# Changing a minibinder against a PAAR repeat-containing protein

The target is a PAAR repeat-containing protein from Actinomycetota.

Target sequence: MSTLVKPGTRYKSTVCDTEVIIVKPASAAIDLRCGGHPVVQVGEEAPAGLTLDPAFSAGTPLGKRFADPESGLELLATKAGAGSLSIGDVPLPLKDAKPLPSSD

Starting binder sequence: SRRRELEREADRLFDEAERRMSPSERDIRRLIIKLVILLFEQGFAELAARLVELVDNPPGSFEELRRAFRRAMREYFRANQ

Folding the sequences together gives this model.
Amino acid sequence: MSTLVKPGTRYKSTVCDTEVIIVKPASAAIDLRCGGHPVVQVGEEAPAGLTLDPAFSAGTPLGKRFADPESGLELLATKAGAGSLSIGDVPLPLKDAKPLPSSD
Amino acid sequence: SRRRELEREADRLFDEAERRMSPSERDIRRLIIKLVILLFEQGFAELAARLVELVDNPPGSFEELRRAFRRAMREYFRANQ
């Protein structure tokens, strides 16, 4: 389980190449996962033997932002990978991806 | 000062990127990510968060990105004097 350390903390997937950096920390402790498994901080050892969960295999593209408005979390993908991001079992959605012109 | 150190490190990243090739959008996005990481490492989280917004609609060239970065830095340091 990870919480709001400070902005700039980097996390990595234990089952794929995805890495992220915290842009805005969550207001409470959260269970940030990638590929169905909790992330670890960059520089820490990942547990051996874990495999990507197919339910969370949609991928994480480079340079996309993800946000959870309920907790205030925002992060940026700094390396792409095969796993998708979630808080617990709930997928973490892309932040609104385009500038907001007033219409389409 | 911390600002001058940041400027020197950012300029190294820009100079390296500009010398290597004509930029693609992916190359510009990668430089933005490198700048964001640098800003967080140097303790400029608010400025980093502002720069993160550029990844959705990156500037069309390294020159445009450098101008946008310098503008954001100027505004940040004036607001935090």

All structures and binding outcomes here are predictions from modelled complexes, not measurements.

## Where helices 2 and 3 meet the target

What happens with leucine in place of the binder's Phe40 and glutamine in place of its Val52? Phe40, on helix 2, rests against target Pro7, Gly8 and Ile21, while Val52, on helix 3, meets target Val23 and Arg65.

Result: The modelled interface deteriorates, so the starting design stays. Leu40 contacts target Ile21 and Val23, Gln52 only grazes the surface, and the binder shifts, losing the salt bridge from its Asp56 to target Arg65. The missing ring or the new polar group could be responsible.

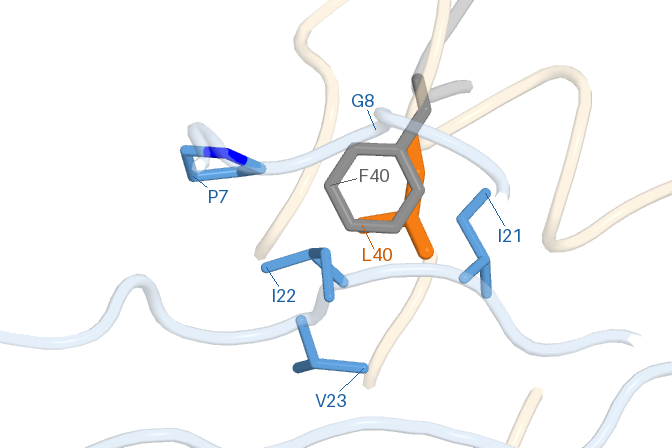
Leucine in place of Phe40 near target Pro7, Gly8, Ile21 and Val23, with the old side chain gray, the new one orange and target residues blue. Throughout, dashed lines are the polar contacts of just the one model drawn; a bond that most other predictions lack is treated as absent in the text.

What about tyrosine in place of that same Phe40, with alanine in place of Glu53, a helix 3 residue that brushes target Arg65?

Result: The pair is predicted to be neutral and is not kept. Tyr40 retains the phenylalanine's contacts, suggesting that either ring can cover this patch. Ala53 makes no lasting contact.

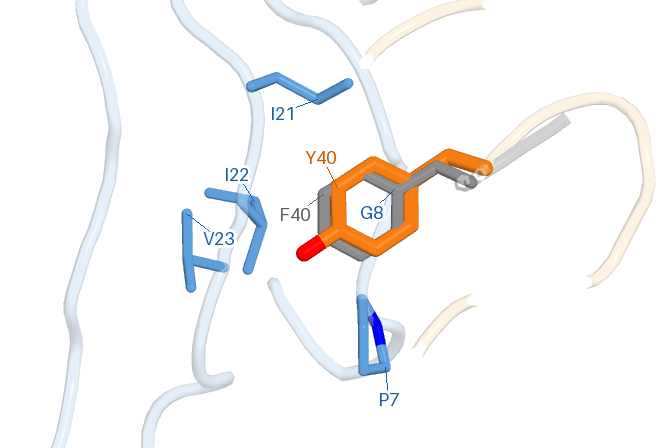
Tyrosine in place of Phe40, near target Pro7, Gly8 and Ile21.

How does the binder fare with phenylalanine in place of Ile33 and alanine in place of Phe40? Ile33, on helix 2, lies against target Leu62 and Thr78, and Phe40 covers the patch around target Pro7.

Result: This variant is far less likely to bind, by the model, and is dropped. It cannot be placed reliably on the target. Crowding at one nonpolar contact and a gap at the other are plausible causes.

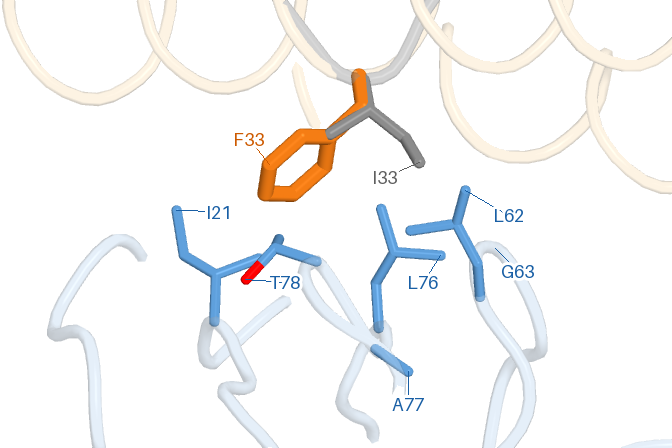
Phenylalanine in place of Ile33, laid onto the earlier design's pose near target Leu62, Leu76 and Thr78.

What follows from lysine in place of Arg30, on helix 2, and aspartate in place of Glu53? The old residues lightly touch target Leu62 and Arg65, respectively.

Result: Predicted binding is about the same, and the starting design stays. Lys30 settles against target Leu62, and Asp53 forms a salt bridge with target Arg65. Both changes preserve charge, and the closer contacts apparently add little.

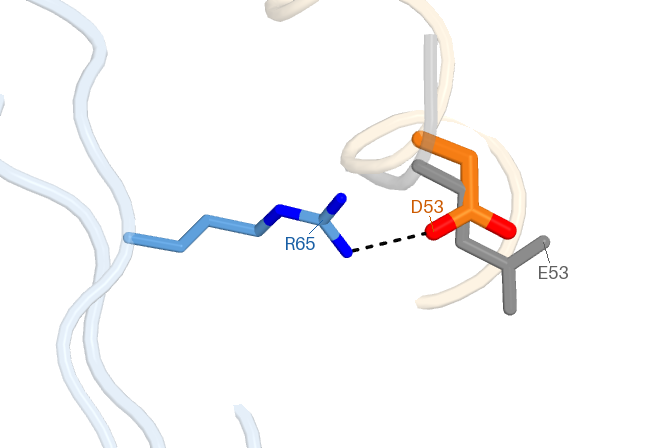
Aspartate in place of Glu53, beside target Arg65.

What comes of leucine in place of Ile33 and methionine in place of Phe40? These alter the side chains facing target Leu62 and Thr78 and the target's Pro7 patch.

Result: The pair is computed to be strongly unfavorable and is discarded. No dependable bound arrangement emerges. Since both replacements are hydrophobic, shape probably matters at one or both positions.

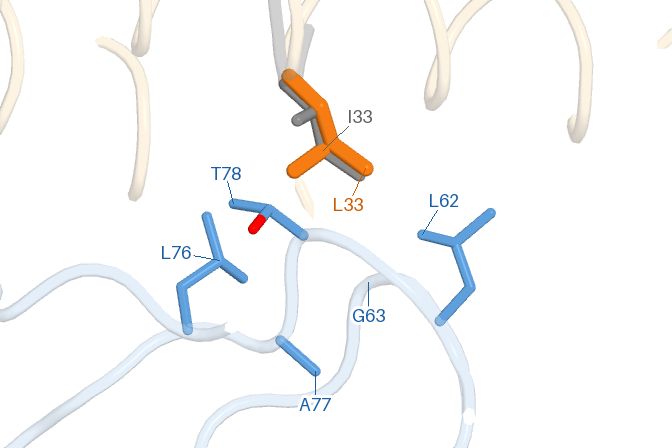
Leucine in place of Ile33, near target Leu62, Leu76 and Thr78.

## Around target Val23

What is the effect of isoleucine in place of Ala49 and valine in place of Asn57? Ala49, on helix 3, just reaches target Val23, and Asn57 sits in a loop without a regular target partner.

Result: The modelled interface is about as good as before, and neither change is kept. Ile49 leans on target Val23, while Val57 finds no partner. Extra nonpolar contact here seems to offer little.

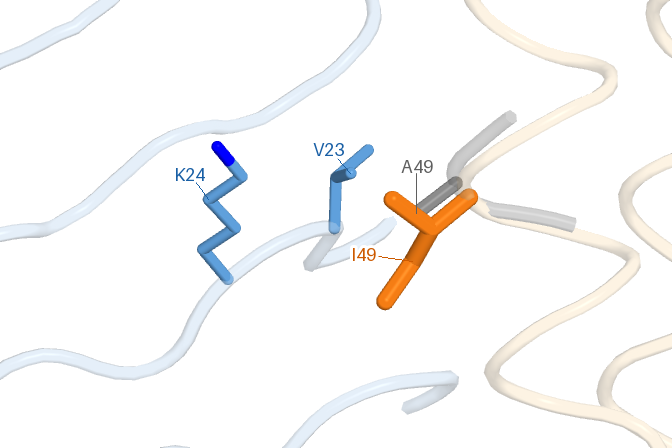
Isoleucine in place of Ala49, beside target Val23 and Lys24.

And with glutamine in place of Ala49, beside target Val23, and histidine in place of the unengaged Asn57?

Result: The changes are predicted to boost binding, giving a new best design so far. Gln49 lies against target Val23 and hydrogen-bonds to its backbone, which alanine and isoleucine side chains cannot do. That bond may help, but His57, though it makes no lasting contact, could also contribute.

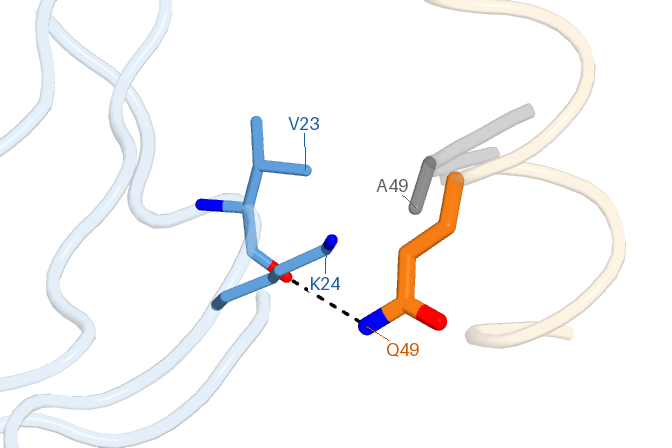
Glutamine in place of Ala49, beside target Val23 and Lys24.

How does this design respond to methionine in place of Ile37 and tyrosine in place of Phe40? Ile37, on helix 2, contacts target Arg10, and Phe40 now spans target Pro7, Gly8, Ile21 and Val23.

Result: The pair is predicted to be deleterious and is left behind. Met37 also reaches target Thr78 and Tyr40 hydrogen-bonds to the backbone of target Val23, but binder Arg29 leaves target Gly63. Tyrosine is tolerated in an earlier variant, so the cost may come from methionine, or from Tyr40 and Gln49 sharing a target residue.

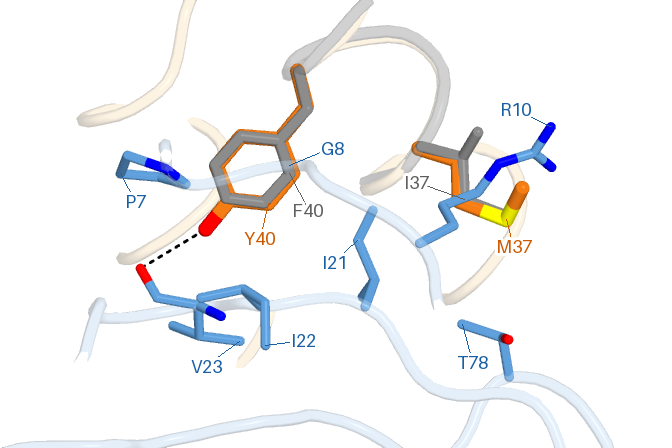
Tyrosine in place of Phe40 and methionine in place of Ile37, near target Pro7, Arg10, Val23 and Thr78.

## Along the target strand from Gly63 to Arg65

What happens with serine in place of Met21 and lysine in place of Arg29? The binder's Met21 is a loop residue with no regular target contact, and Arg29, on helix 2, rests against target Gly63.

Result: The modelled interface improves, and both changes carry forward. Ser21 stays unengaged, while Lys29 sits near target Lys64, another positive charge. These contacts do not explain the gain.

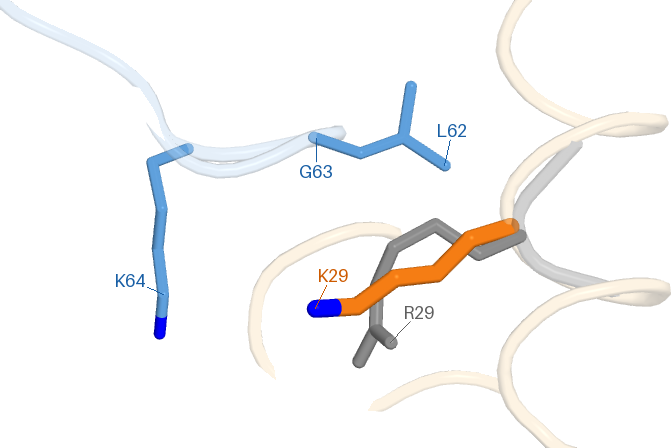
Lysine in place of Arg29, near target Leu62, Gly63 and Lys64.

What about glutamine in place of Phe40 and leucine in place of Val55? Phe40 covers its nonpolar patch, and Val55, on helix 3, nestles against target Arg65 and Leu76.

Result: The changes are predicted to diminish binding sharply and are dropped. The binder's position becomes uncertain. A polar amide probably suits the ring's patch poorly, and leucine may be too large for the valine's space.

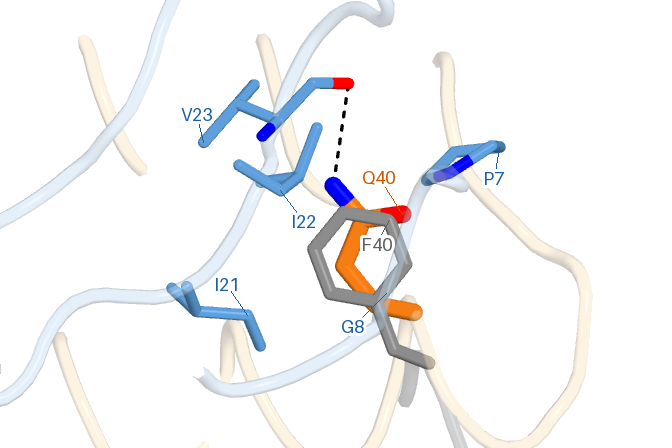
Glutamine in place of Phe40, near target Pro7, Gly8, Ile21 and Val23.

What follows from glutamate in place of Ile37, which meets target Arg10, and alanine in place of Val55, which meets target Arg65 and Leu76?

Result: This variant is computed to be unfavorable and is set aside. Both new residues only skim the target, and Glu37 forms no salt bridge with target Arg10 despite their opposite charges. Lost nonpolar contact at either position is the likely cost.

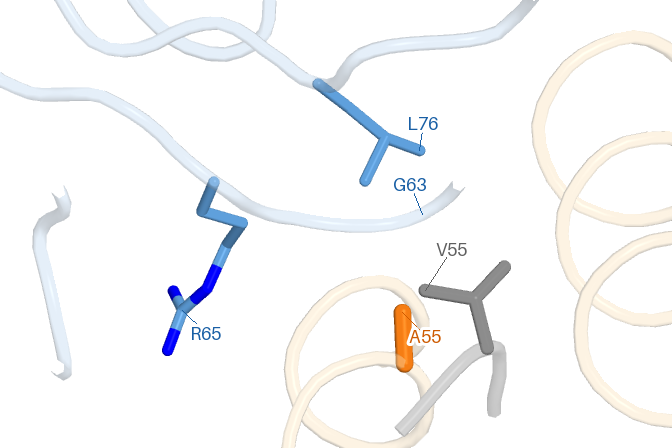
Alanine in place of Val55, near target Gly63, Arg65 and Leu76.

How does the binder fare with isoleucine in place of Val36 and tyrosine in place of Asp56? Val36, on helix 2, grazes target Leu76, and Asp56, on helix 3, forms the salt bridge with target Arg65.

Result: The modelled interface deteriorates greatly, so the best design so far stands. Ile36 behaves much like valine. Tyr56 hydrogen-bonds to target Arg65 and Lys95 and contacts target Ala97, and binder Glu53 takes over the salt bridge. However, binder Val55 loses its hold on target Arg65 and Leu76, suggesting that the bulky ring disrupts more than its new bonds repay.

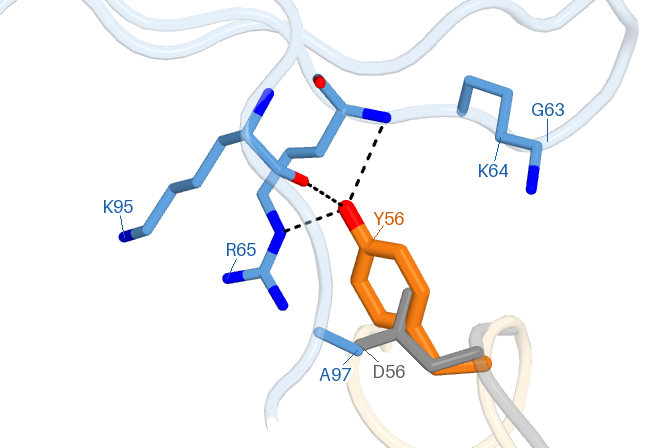
Tyrosine in place of Asp56, near target Arg65, Lys95 and Ala97.

What comes of glutamate in place of Arg26 and alanine in place of Val52? Arg26, on helix 2, touches target Leu62, and Val52 sits among target Val23, Arg65 and Leu76.

Result: The pair is predicted to be neutral and is not adopted. Glu26 still meets target Leu62, Ala52 keeps only target Val23, and binder Glu53 moves against target Arg65. Position 52 appears to tolerate a smaller nonpolar residue.

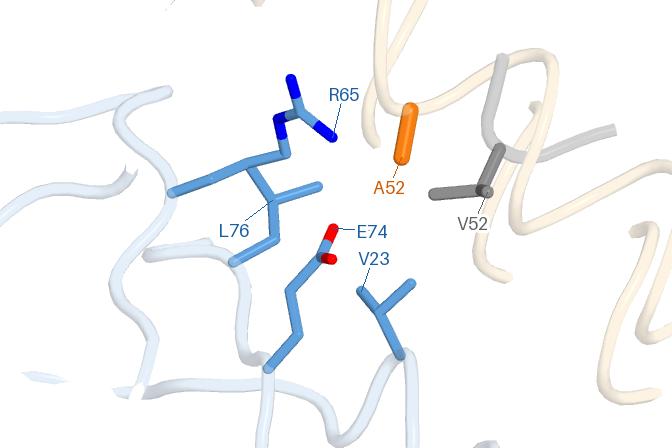
Alanine in place of Val52, near target Val23, Arg65 and Leu76.

What is the effect of lysine in place of Glu53 and proline in place of Asp56? Both acids face target Arg65, the first loosely and the second through its salt bridge.

Result: Binding becomes far less likely, by the model, and the variant is discarded. It has no reliable placement on the target. Possible reasons include the lost salt bridge, repulsion between lysine and arginine, and proline distorting the end of helix 3.

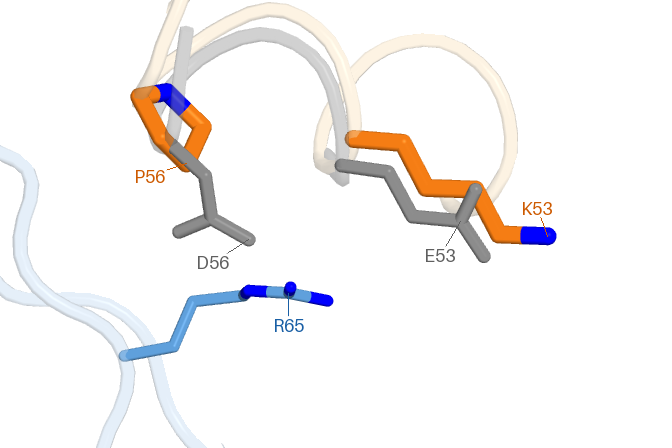
Proline in place of Asp56 and lysine in place of Glu53, beside target Arg65.

## On and off the contact face

What happens with asparagine in place of Asp27, on helix 2, and valine in place of Leu51, on helix 3? Neither old residue consistently touches the target.

Result: The pair is predicted to be beneficial and joins the best design so far. The new residues do not engage the target either, so contacts offer no explanation. An effect on the binder's own packing or charge is possible.

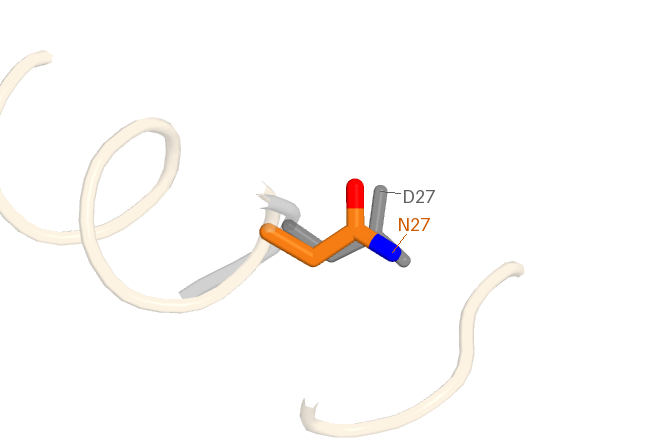
Asparagine in place of Asp27, with no target residue close enough to draw.

What about glutamate in place of Gln49 and alanine in place of Val52? Gln49 hydrogen-bonds to the backbone of target Val23, and Val52 contacts target Val23, Arg65 and Leu76.

Result: Predicted binding hardly moves, and neither change is kept. Glu49 lies against target Val23 and Lys24 without the hydrogen bond, and Ala52 makes only faint contact. New contacts may compensate: binder Lys29 hydrogen-bonds to the backbone of target Gly63, and binder Val36 closes on target Leu76.

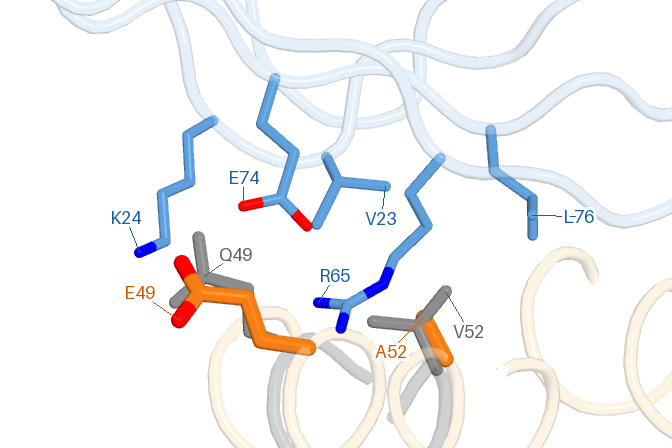
Alanine in place of Val52 and glutamate in place of Gln49, near target Val23, Lys24, Arg65 and Leu76.

## The whole interface

The best design overall: SRRRELEREADRLFDEAERRSSPSERNIKRLIIKLVILLFEQGFAELAQRVVELVDHPPGSFEELRRAFRRAMREYFRANQ

It carries Ser21, Asn27, Lys29, Gln49, Val51 and His57. By the model, it is far more likely to bind than the starting design, and its interface is predicted with confidence.

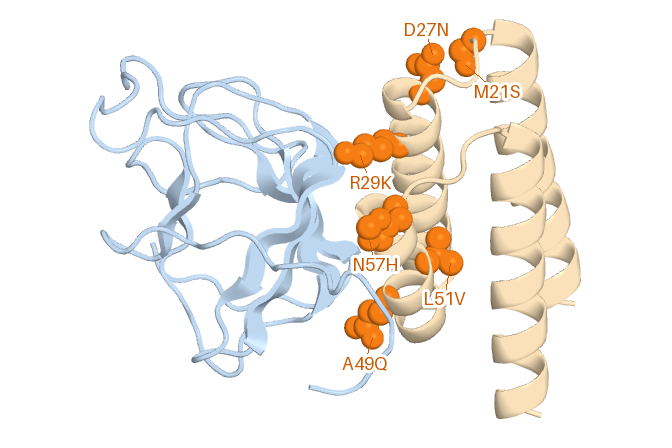
The final complex, with the target pale blue, the binder pale orange and side chains that differ from the start as orange spheres.

What does this target want from a binder? Every change comes paired with another, so preferences at single positions are inferences. On helix 2, the predictions favor isoleucine at 33 against target Leu62 and Thr78, isoleucine at 37 near target Arg10, and an aromatic ring at 40, most dependably phenylalanine, over target Pro7, Gly8, Ile21 and Val23. On helix 3, they favor valine at 55 against target Arg65 and Leu76, aspartate at 56 for the salt bridge, and a small nonpolar residue at 52. Glutamine at 49 suits target Val23, though its hydrogen bond appears dispensable.

The predictions argue against removing the ring at 40, reshaping 33, 37 or 55, and putting tyrosine or proline at 56, and they give no reason to trade close nonpolar packing for extra hydrogen bonds.